The target is a glutaredoxin domain-containing protein from Negativicutes.

Target sequence: MVKVYSITVCPWCEKVKRYLKYRGIPYEEHNIEHDPAALEECRRISGDTIVPVTTADGKEYALSYDREKLDKILGITA

Starting minibinder sequence: SNYVYFFFYEDKDGNRYVEIIMDGEPFIFEISEDYNADNFEYEDILSLLQSKDYVSPEVIEDIKPEAAGVVEVSEEEYEELLKLIQ

Here is the predicted structure of the unmutated complex.
Amino acid sequence: MVKVYSITVCPWCEKVKRYLKYRGIPYEEHNIEHDPAALEECRRISGDTIVPVTTADGKEYALSYDREKLDKILGITA
Amino acid sequence: SNYVYFFFYEDKDGNRYVEIIMDGEPFIFEISEDYNADNFEYEDILSLLQSKDYVSPEVIEDIKPEAAGVVEVSEEEYEELLKLIQ
């Protein structure tokens, strides 16, 4: 399951979610503002609390709206 | 409060676009120099949605947004915008 770590008011978070919807990729959104477990997961995966963070396997991740990295972690070839 | 997200784009030919995201759905317009990201507000969103001059998402598919932002609108303003996109 693809996960997106986010905050409530976040243009780049919205951009990532729109891209995943466009690609038909189901995802779970984890808002880190009020969820200490989500915050700690985001920090463990990315090394920071800067969002959005997108991951498929909890190891590889894309920070912000990096289309090339998103495609790589999602297995999208073009 | 309700939020309307926007992204500004410029292609290699100098054509400019704004992407407006409401309820996770994109609405894309080609824009003139009269629109800019640091002064983008409810009235601009209203005018663009009223125009119905949508362009295909393909125009921005391969370019990175040059600016991004959010407009906080009242519930009444948001309902007005929703009527335009239905």
């Amino acid at each position: 399951m693809v996960k997106v770590y986010s905050i409530t008011v976040c243009p780049w978070c919205e951009k990532v979610k729109r891209y995943l919807k466009y690609r038909g990729i189901p995802y779970e959104e984890h808002n880190i503002e009020h969820d200490p477990a989500a915050l700690e997961e985001c920090r463990r995966i990315s090394g920071d609390t800067i969002v959005p963070v997108t991951t498929a396997d909890g190891k590889e991740y894309a920070l912000s709206y990096d289309r090339e990295k998103l495609d790589k972690i999602l297995g999208i070839t073009a | 409060s309700n939020y309307v997200y926007f992204f500004f784009y410029e292609d290699k030919d100098g054509n400019r676009y704004v992407e407006i995201i409401m309820d996770g759905e994109p609405f894309i317009f080609e824009i003139s120099e009269d629109y800019n990201a640091d002064n983008f507000e409810y009235e601009d969103i209203l005018s663009l949605l009223q125009s119905k001059d949508y362009v295909s998402p393909e125009v921005i598919e391969d370019i990175k947004p040059e600016a991004a932002g959010v407009v906080e609108v009242s519930e009444e303003e948001y309902e007005e915008l929703l009527k335009l996109i239905q």

Nothing here is measured in a laboratory: the structures and the effect of each change are all computed predictions.

## Mutant 1: Glu61Ile

With Glu61Ile, the binder is predicted to bind the target far more readily than the starting design does. The glutamate, in a binder loop, offers only a backbone hydrogen bond to target Arg67. Isoleucine keeps that bond and settles against target Tyr19 and Tyr22, whose rings probably suit a nonpolar partner. Nearby, binder Asp62 gains a salt bridge to target Arg67, and binder Pro65 meets target Tyr65. This mutant becomes the incumbent, the design on which further changes are made.

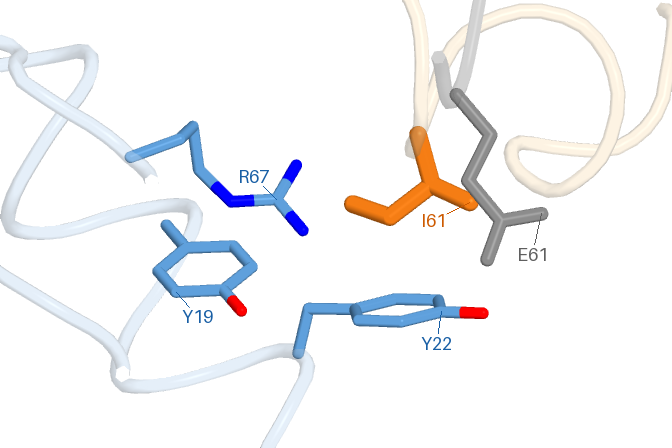
Glu61Ile beside target Tyr19, Tyr22 and Arg67, with the old side chain gray, the new one orange and target residues blue. Throughout, dashed lines are the polar contacts of just the one model drawn; the description keeps to bonds found in a majority of the models.

## Mutant 2: Ala68Leu

The Ala68Leu mutant, set against the incumbent, is a weaker binder in the prediction. Alanine on the fourth strand rests against target Trp12. Leucine reaches target Pro11 as well, but binder Phe7 loses Trp12 and binder Pro65 loses target Tyr65. The larger side chain seems to win its contact at its neighbors' expense, so alanine stays.

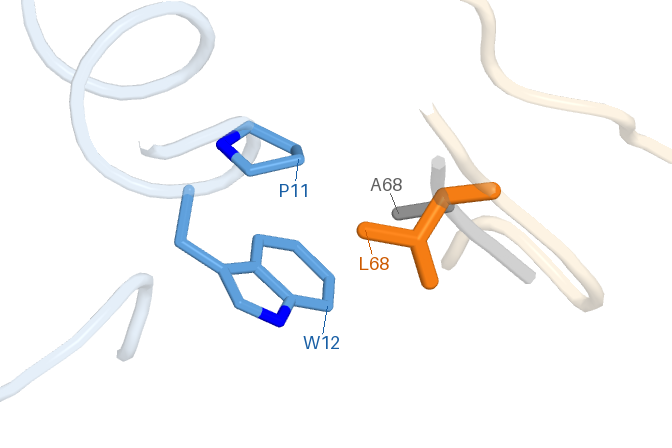
Ala68Leu with target Pro11 and Trp12.

## Mutant 3: Ile60Val

Against the incumbent, the Ile60Val mutant roughly ties on predicted affinity. This loop isoleucine only grazes target Lys15, and the shorter valine has no lasting contact with the target. There is apparently little to lose here, and the incumbent stands.

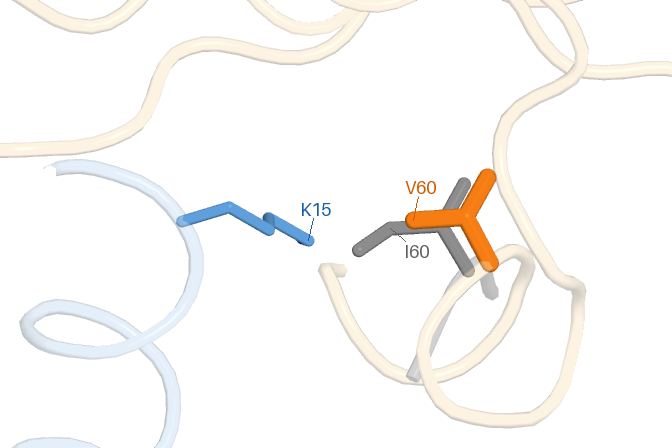
Ile60Val with target Lys15.

## Mutant 4: Tyr3Leu

Carrying Tyr3Leu, the binder is expected to bind far less readily. Leucine on the first strand still touches target Val9, as tyrosine does, but binder Tyr5 loses target Cys10 and binder Val70 loses Val9. The aromatic ring may support the surrounding packing in a way that leucine cannot. Tyrosine is retained.

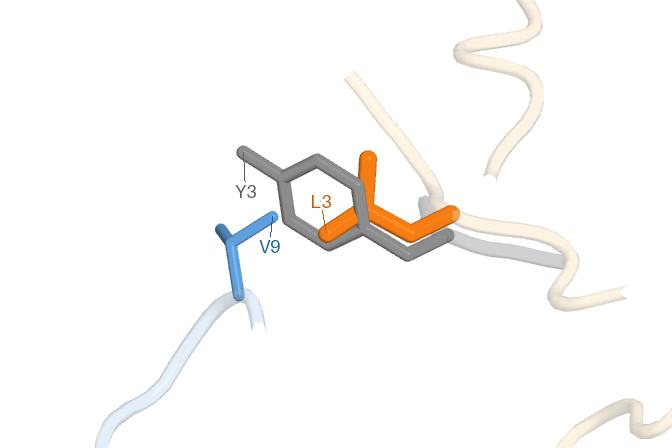
Tyr3Leu with target Val9.

## Mutant 5: Phe7Arg

The Phe7Arg mutant, set against the incumbent, is predicted to be a far weaker binder. Phenylalanine on the first strand lies against target Pro11, Trp12 and Lys15. With arginine, the binder cannot be placed reliably, so its new contacts are unknown. Removing a ring from this largely nonpolar patch and bringing positive charge near Lys15 are both plausible costs. The change is dropped.

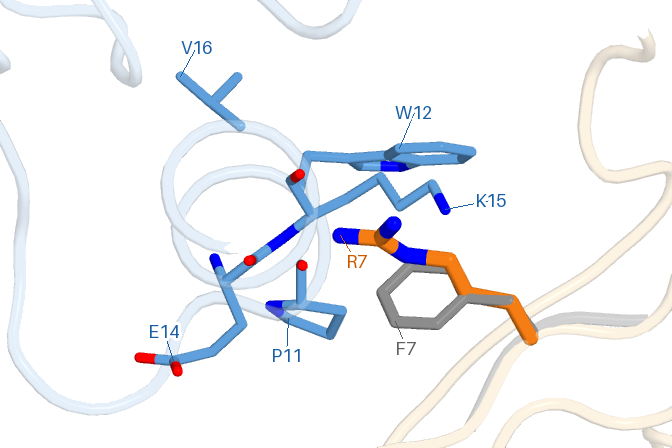
Phe7Arg laid onto the incumbent's pose, with target Pro11, Trp12, Glu14, Lys15 and Val16.

## Mutant 6: Pro26Val

Against the incumbent, the Pro26Val mutant loses heavily on computed affinity and is set aside. Either residue at this third-strand position leans on target Arg18, but with valine, binder Ile61 parts from target Tyr19. That suggests a shift in how the binder sits, although the local contacts do not explain so large a loss.

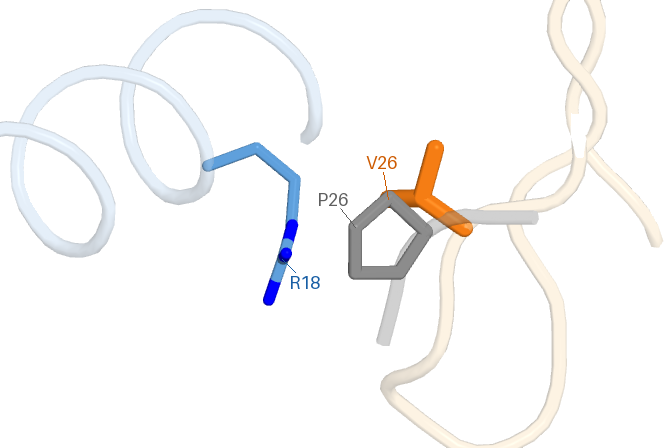
Pro26Val with target Arg18.

## Mutant 7: Pro26Lys + Pro57Asn

Given Pro26Lys + Pro57Asn, the binder is predicted to bind far less readily. In the incumbent, Pro26 touches target Arg18 and the loop residue Pro57 touches target Tyr22; the mutant has no dependable bound arrangement. Lysine may repel Arg18, and asparagine may cover the tyrosine poorly, but their effects cannot be separated. Neither is kept.

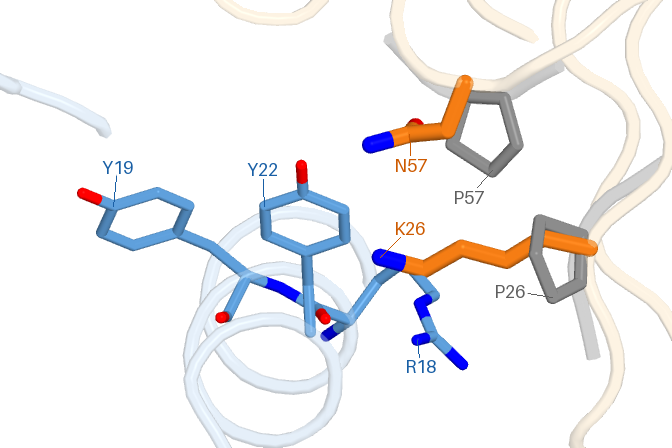
Pro26Lys + Pro57Asn laid onto the incumbent's pose, with target Arg18, Tyr19 and Tyr22.

## Mutant 8: Glu19Tyr

The Glu19Tyr mutant, compared with the incumbent, is modelled as a far weaker binder. Glutamate on the second strand forms a salt bridge with target Lys15, and with tyrosine no trustworthy pose emerges. A neutral, bulky ring cannot supply that charge pairing, which probably helps to position the binder. Glutamate stays.

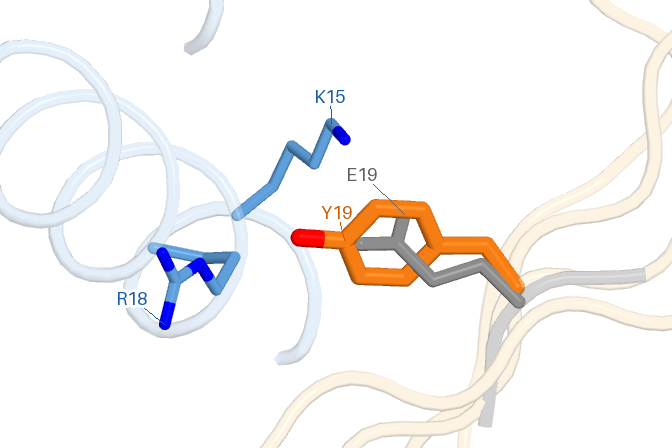
Glu19Tyr laid onto the incumbent's pose, with target Lys15 and Arg18.

## Mutant 9: Gly24Val

Against the incumbent, the Gly24Val mutant loses by a wide margin on predicted affinity. The loop glycine just brushes target Arg18 and Lys21. Valine brings a backbone hydrogen bond to Arg18, yet binder Ile61 loses target Tyr19. Glycine permits backbone angles that a branched residue resists, so a reshaped loop may be responsible. The incumbent is unchanged.

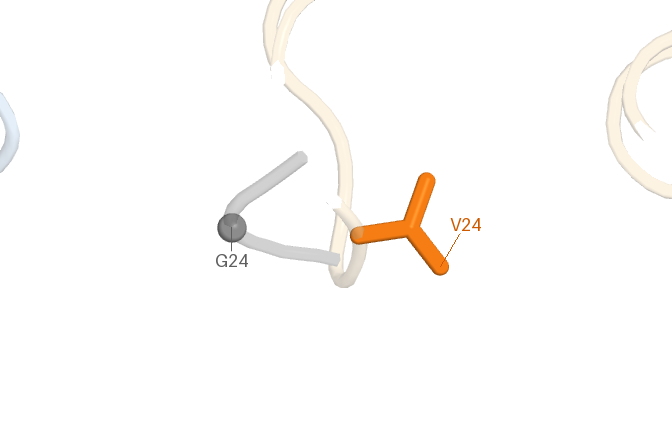
Gly24Val, with the old binder laid onto the new pose and no target residue near enough to draw.

## Mutant 10: Phe7Asp

With Phe7Asp, the binder is expected to bind far less readily. Phenylalanine's packing against target Pro11, Trp12 and Lys15 gives way to an uncertain placement. Aspartate could in principle pair with Lys15, but charges of both signs have now fared badly here, which points to a need for nonpolar surface. Phenylalanine remains.

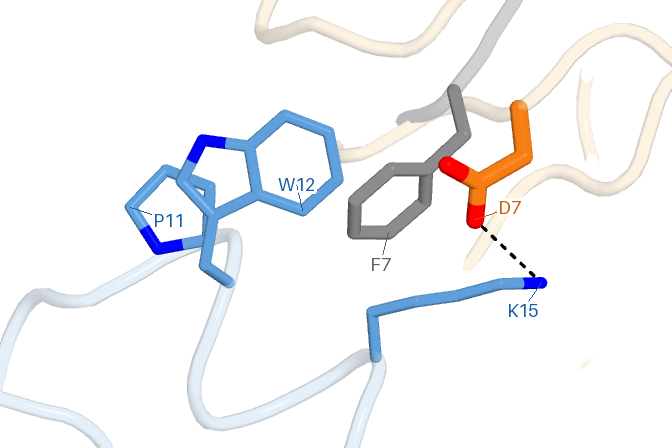
Phe7Asp with target Pro11, Trp12 and Lys15.

## Mutant 11: Ser47Glu

The Ser47Glu mutant, set against the incumbent, is predicted to be a roughly equivalent binder. Neither serine nor glutamate at this site in the first helix makes a persistent contact with the target. The added charge appears to find no partner, and it is not carried forward.

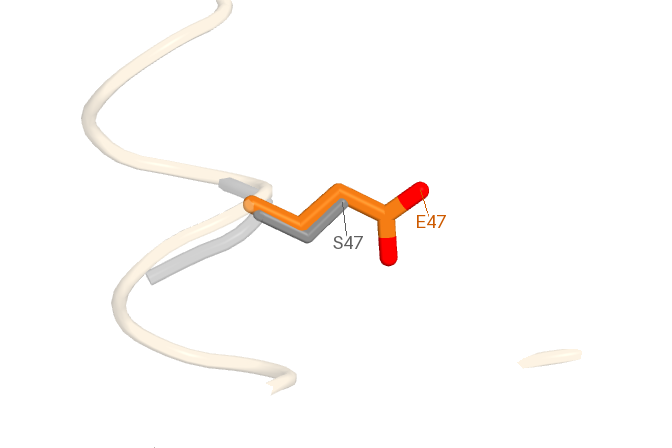
Ser47Glu, with no target residue near enough to draw.

## Mutant 12: Phe7Trp

Against the incumbent, the Phe7Trp mutant loses on modelled affinity. Tryptophan keeps target Lys15, reaches Glu14 and hydrogen-bonds to the backbone of Pro11, but gives up phenylalanine's packing on Pro11 and Trp12. Binder Val70 picks up Pro11, while binder Pro26 loses target Arg18 and binder Ile61 loses target Tyr19 and Arg67. The larger ring seems to fit only by disturbing other parts of the interface, and it is not adopted.

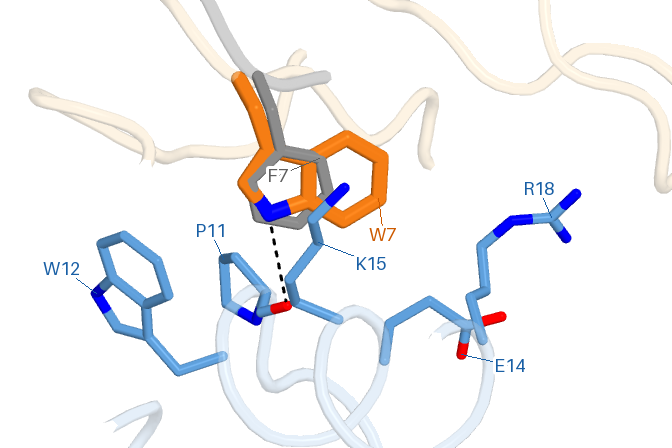
Phe7Trp with target Pro11, Trp12, Glu14, Lys15 and Arg18.

## Mutant 13: Tyr5Phe

Bearing Tyr5Phe, the binder is predicted to bind more readily. The first-strand tyrosine hydrogen-bonds to the backbone of target Thr8 and lies against Cys10, Pro11 and Glu14. Phenylalanine forfeits the bond, keeps the packing and adds target Val9, while binder Ile21 gains Glu14. A hydroxyl must shed water to enter an interface, and this one may not repay that cost, or may keep the ring from seating well. The mutant becomes the incumbent.

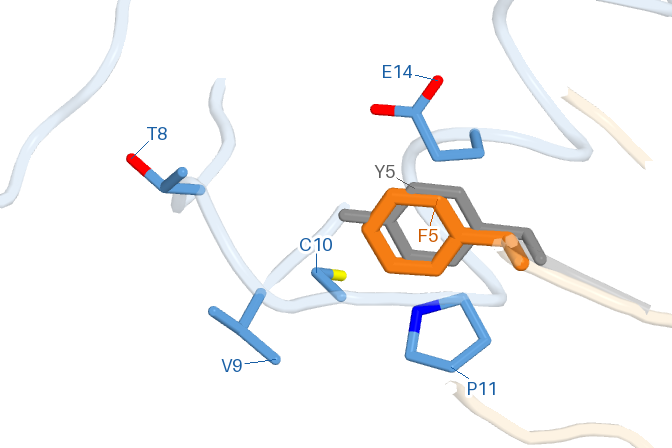
Tyr5Phe with target Thr8, Val9, Cys10, Pro11 and Glu14.

## Mutant 14: Ile21Tyr

The Ile21Tyr mutant, set against the new incumbent, is computed to be a far weaker binder. Both side chains on the second strand contact target Glu14 and Arg18. With tyrosine, however, binder Phe7, Pro57 and Ile61 lose target Trp12, Tyr22 and Tyr19, respectively. The extra bulk probably props the surfaces apart, and isoleucine stays.

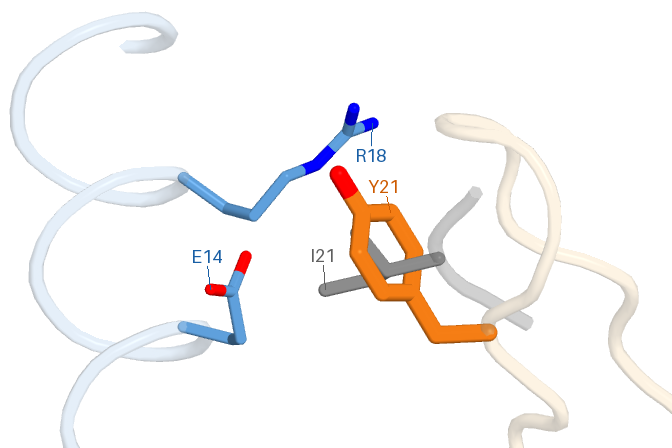
Ile21Tyr with target Glu14 and Arg18.

## Mutant 15: Pro26Asn + Pro57Glu

Against the incumbent, the Pro26Asn + Pro57Glu mutant wins on predicted affinity. The prolines offer only packing, Pro26 against target Arg18 and Pro57 against target Tyr22. Their replacements preserve it and also engage the charged end of Arg18, Asn26 through a hydrogen bond and Glu57 through a salt bridge. Binder Gly24 gains a backbone hydrogen bond to target Lys21. Polar partners for the arginine plausibly explain the gain, though neither change can be credited alone. Both enter the incumbent.

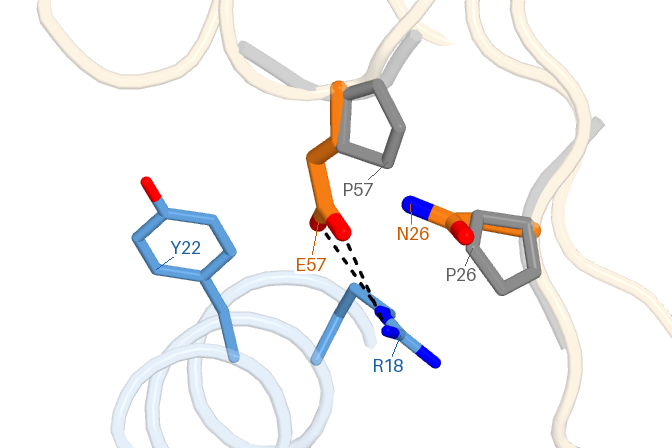
Pro26Asn + Pro57Glu with target Arg18 and Tyr22.

## Mutant 16: Ile60Val + Ile61Glu

With Ile60Val + Ile61Glu, the binder is expected to bind less readily. Val60 gives up a marginal contact with target Lys15. Glu61 keeps the contacts with target Tyr22 and Arg67, adding a hydrogen bond to Tyr22 and a salt bridge to target Arg23, but it leaves target Tyr19. Binder Ile21 also loses target Glu14. Since Ile60Val alone made little difference earlier, suspicion falls on position 61. Neither change is kept.

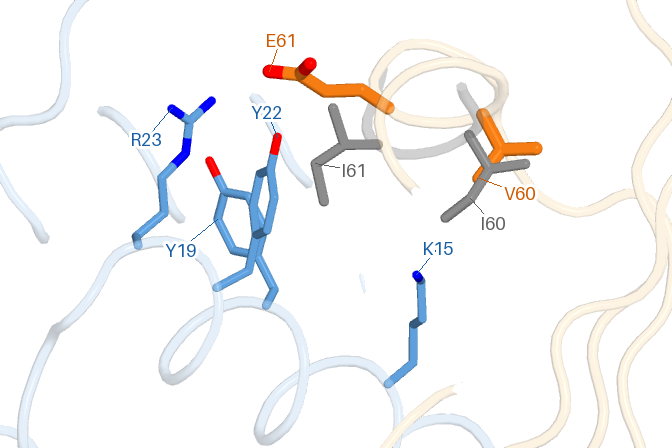
Ile60Val + Ile61Glu with target Lys15, Tyr19, Tyr22 and Arg23.

## Mutant 17: Ile61Glu

The Ile61Glu mutant, set against the incumbent, is a weaker binder by prediction, so this reversal is costly even alone. Glutamate again retains target Tyr22 and Arg67 and hydrogen-bonds to Tyr22, but lacks isoleucine's contact with target Tyr19. Binder Ile21 loses target Glu14, and binder Asp62 loses its salt bridge to Arg67. Nonpolar cover across the tyrosines appears to be worth more than the new polar bond. Isoleucine stays.

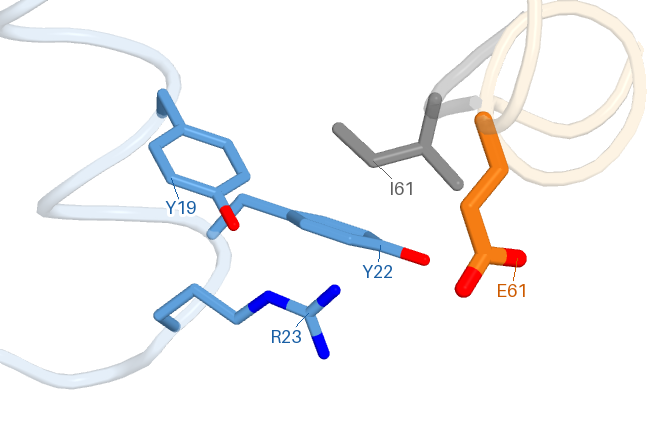
Ile61Glu with target Tyr19, Tyr22 and Arg23.

## Mutant 18: Glu57Leu + Pro65Lys

Against the incumbent, the Glu57Leu + Pro65Lys mutant loses heavily on predicted affinity. Binder Glu57 pairs with target Arg18 and rests on Tyr22, while binder Pro65 nestles against target Trp12 and Tyr65. Neither loop replacement holds on to the target. The lost salt bridge, the lost packing or both could be responsible, and the pair is discarded.

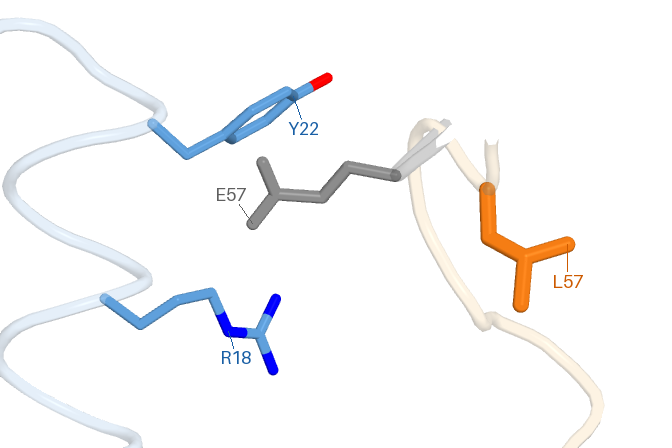
Glu57Leu with target Arg18 and Tyr22.

## What this target wants from a binder

The best design overall is mutant 15, which carries Tyr5Phe + Pro26Asn + Pro57Glu + Ile at position 61 from Glu61Ile. It is predicted to bind far better than the start, with a confidently modelled interface.

Final sequence: SNYVFFFFYEDKDGNRYVEIIMDGENFIFEISEDYNADNFEYEDILSLLQSKDYVSEEVIIDIKPEAAGVVEVSEEEYEELLKLIQ

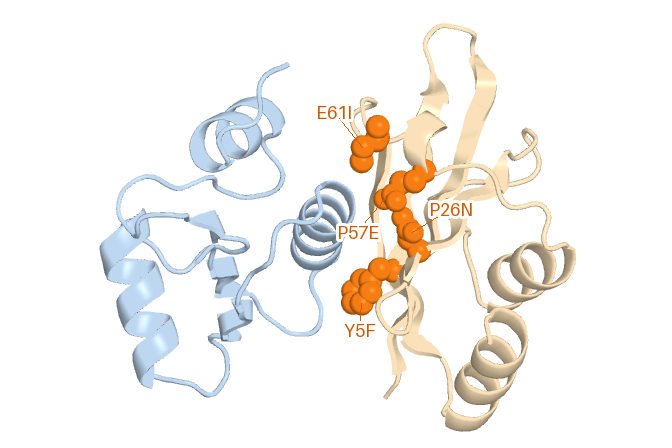
The final complex, with the target pale blue, the binder pale orange and the side chains that differ from the start as orange spheres.

The predictions favor closely fitted, largely nonpolar cover over the target stretch from Val9 to Trp12. Binder Tyr3, Phe5 and Phe7 supply the rings, supported by the smaller Pro65, Ala68 and Val70. At binder position 61, they favor a hydrophobic side chain such as isoleucine that spans target Tyr19 and Tyr22.

The target's basic residues are best met, in these models, by acidic or hydrogen-bonding partners: binder Glu19 and Tyr9 for Lys15, binder Asn26 and Glu57 together for Arg18, binder Asp62 for Arg67, and the backbone of binder Gly24 for Lys21.

On the binder, the predictions disfavor charge at position 7, extra bulk at 7, 21, 24 or 68, leucine at 3, tyrosine at 19 and valine at 26. The changes tried at 47 and 60 matter little. A new contact tends to improve predicted binding only when the packing elsewhere survives.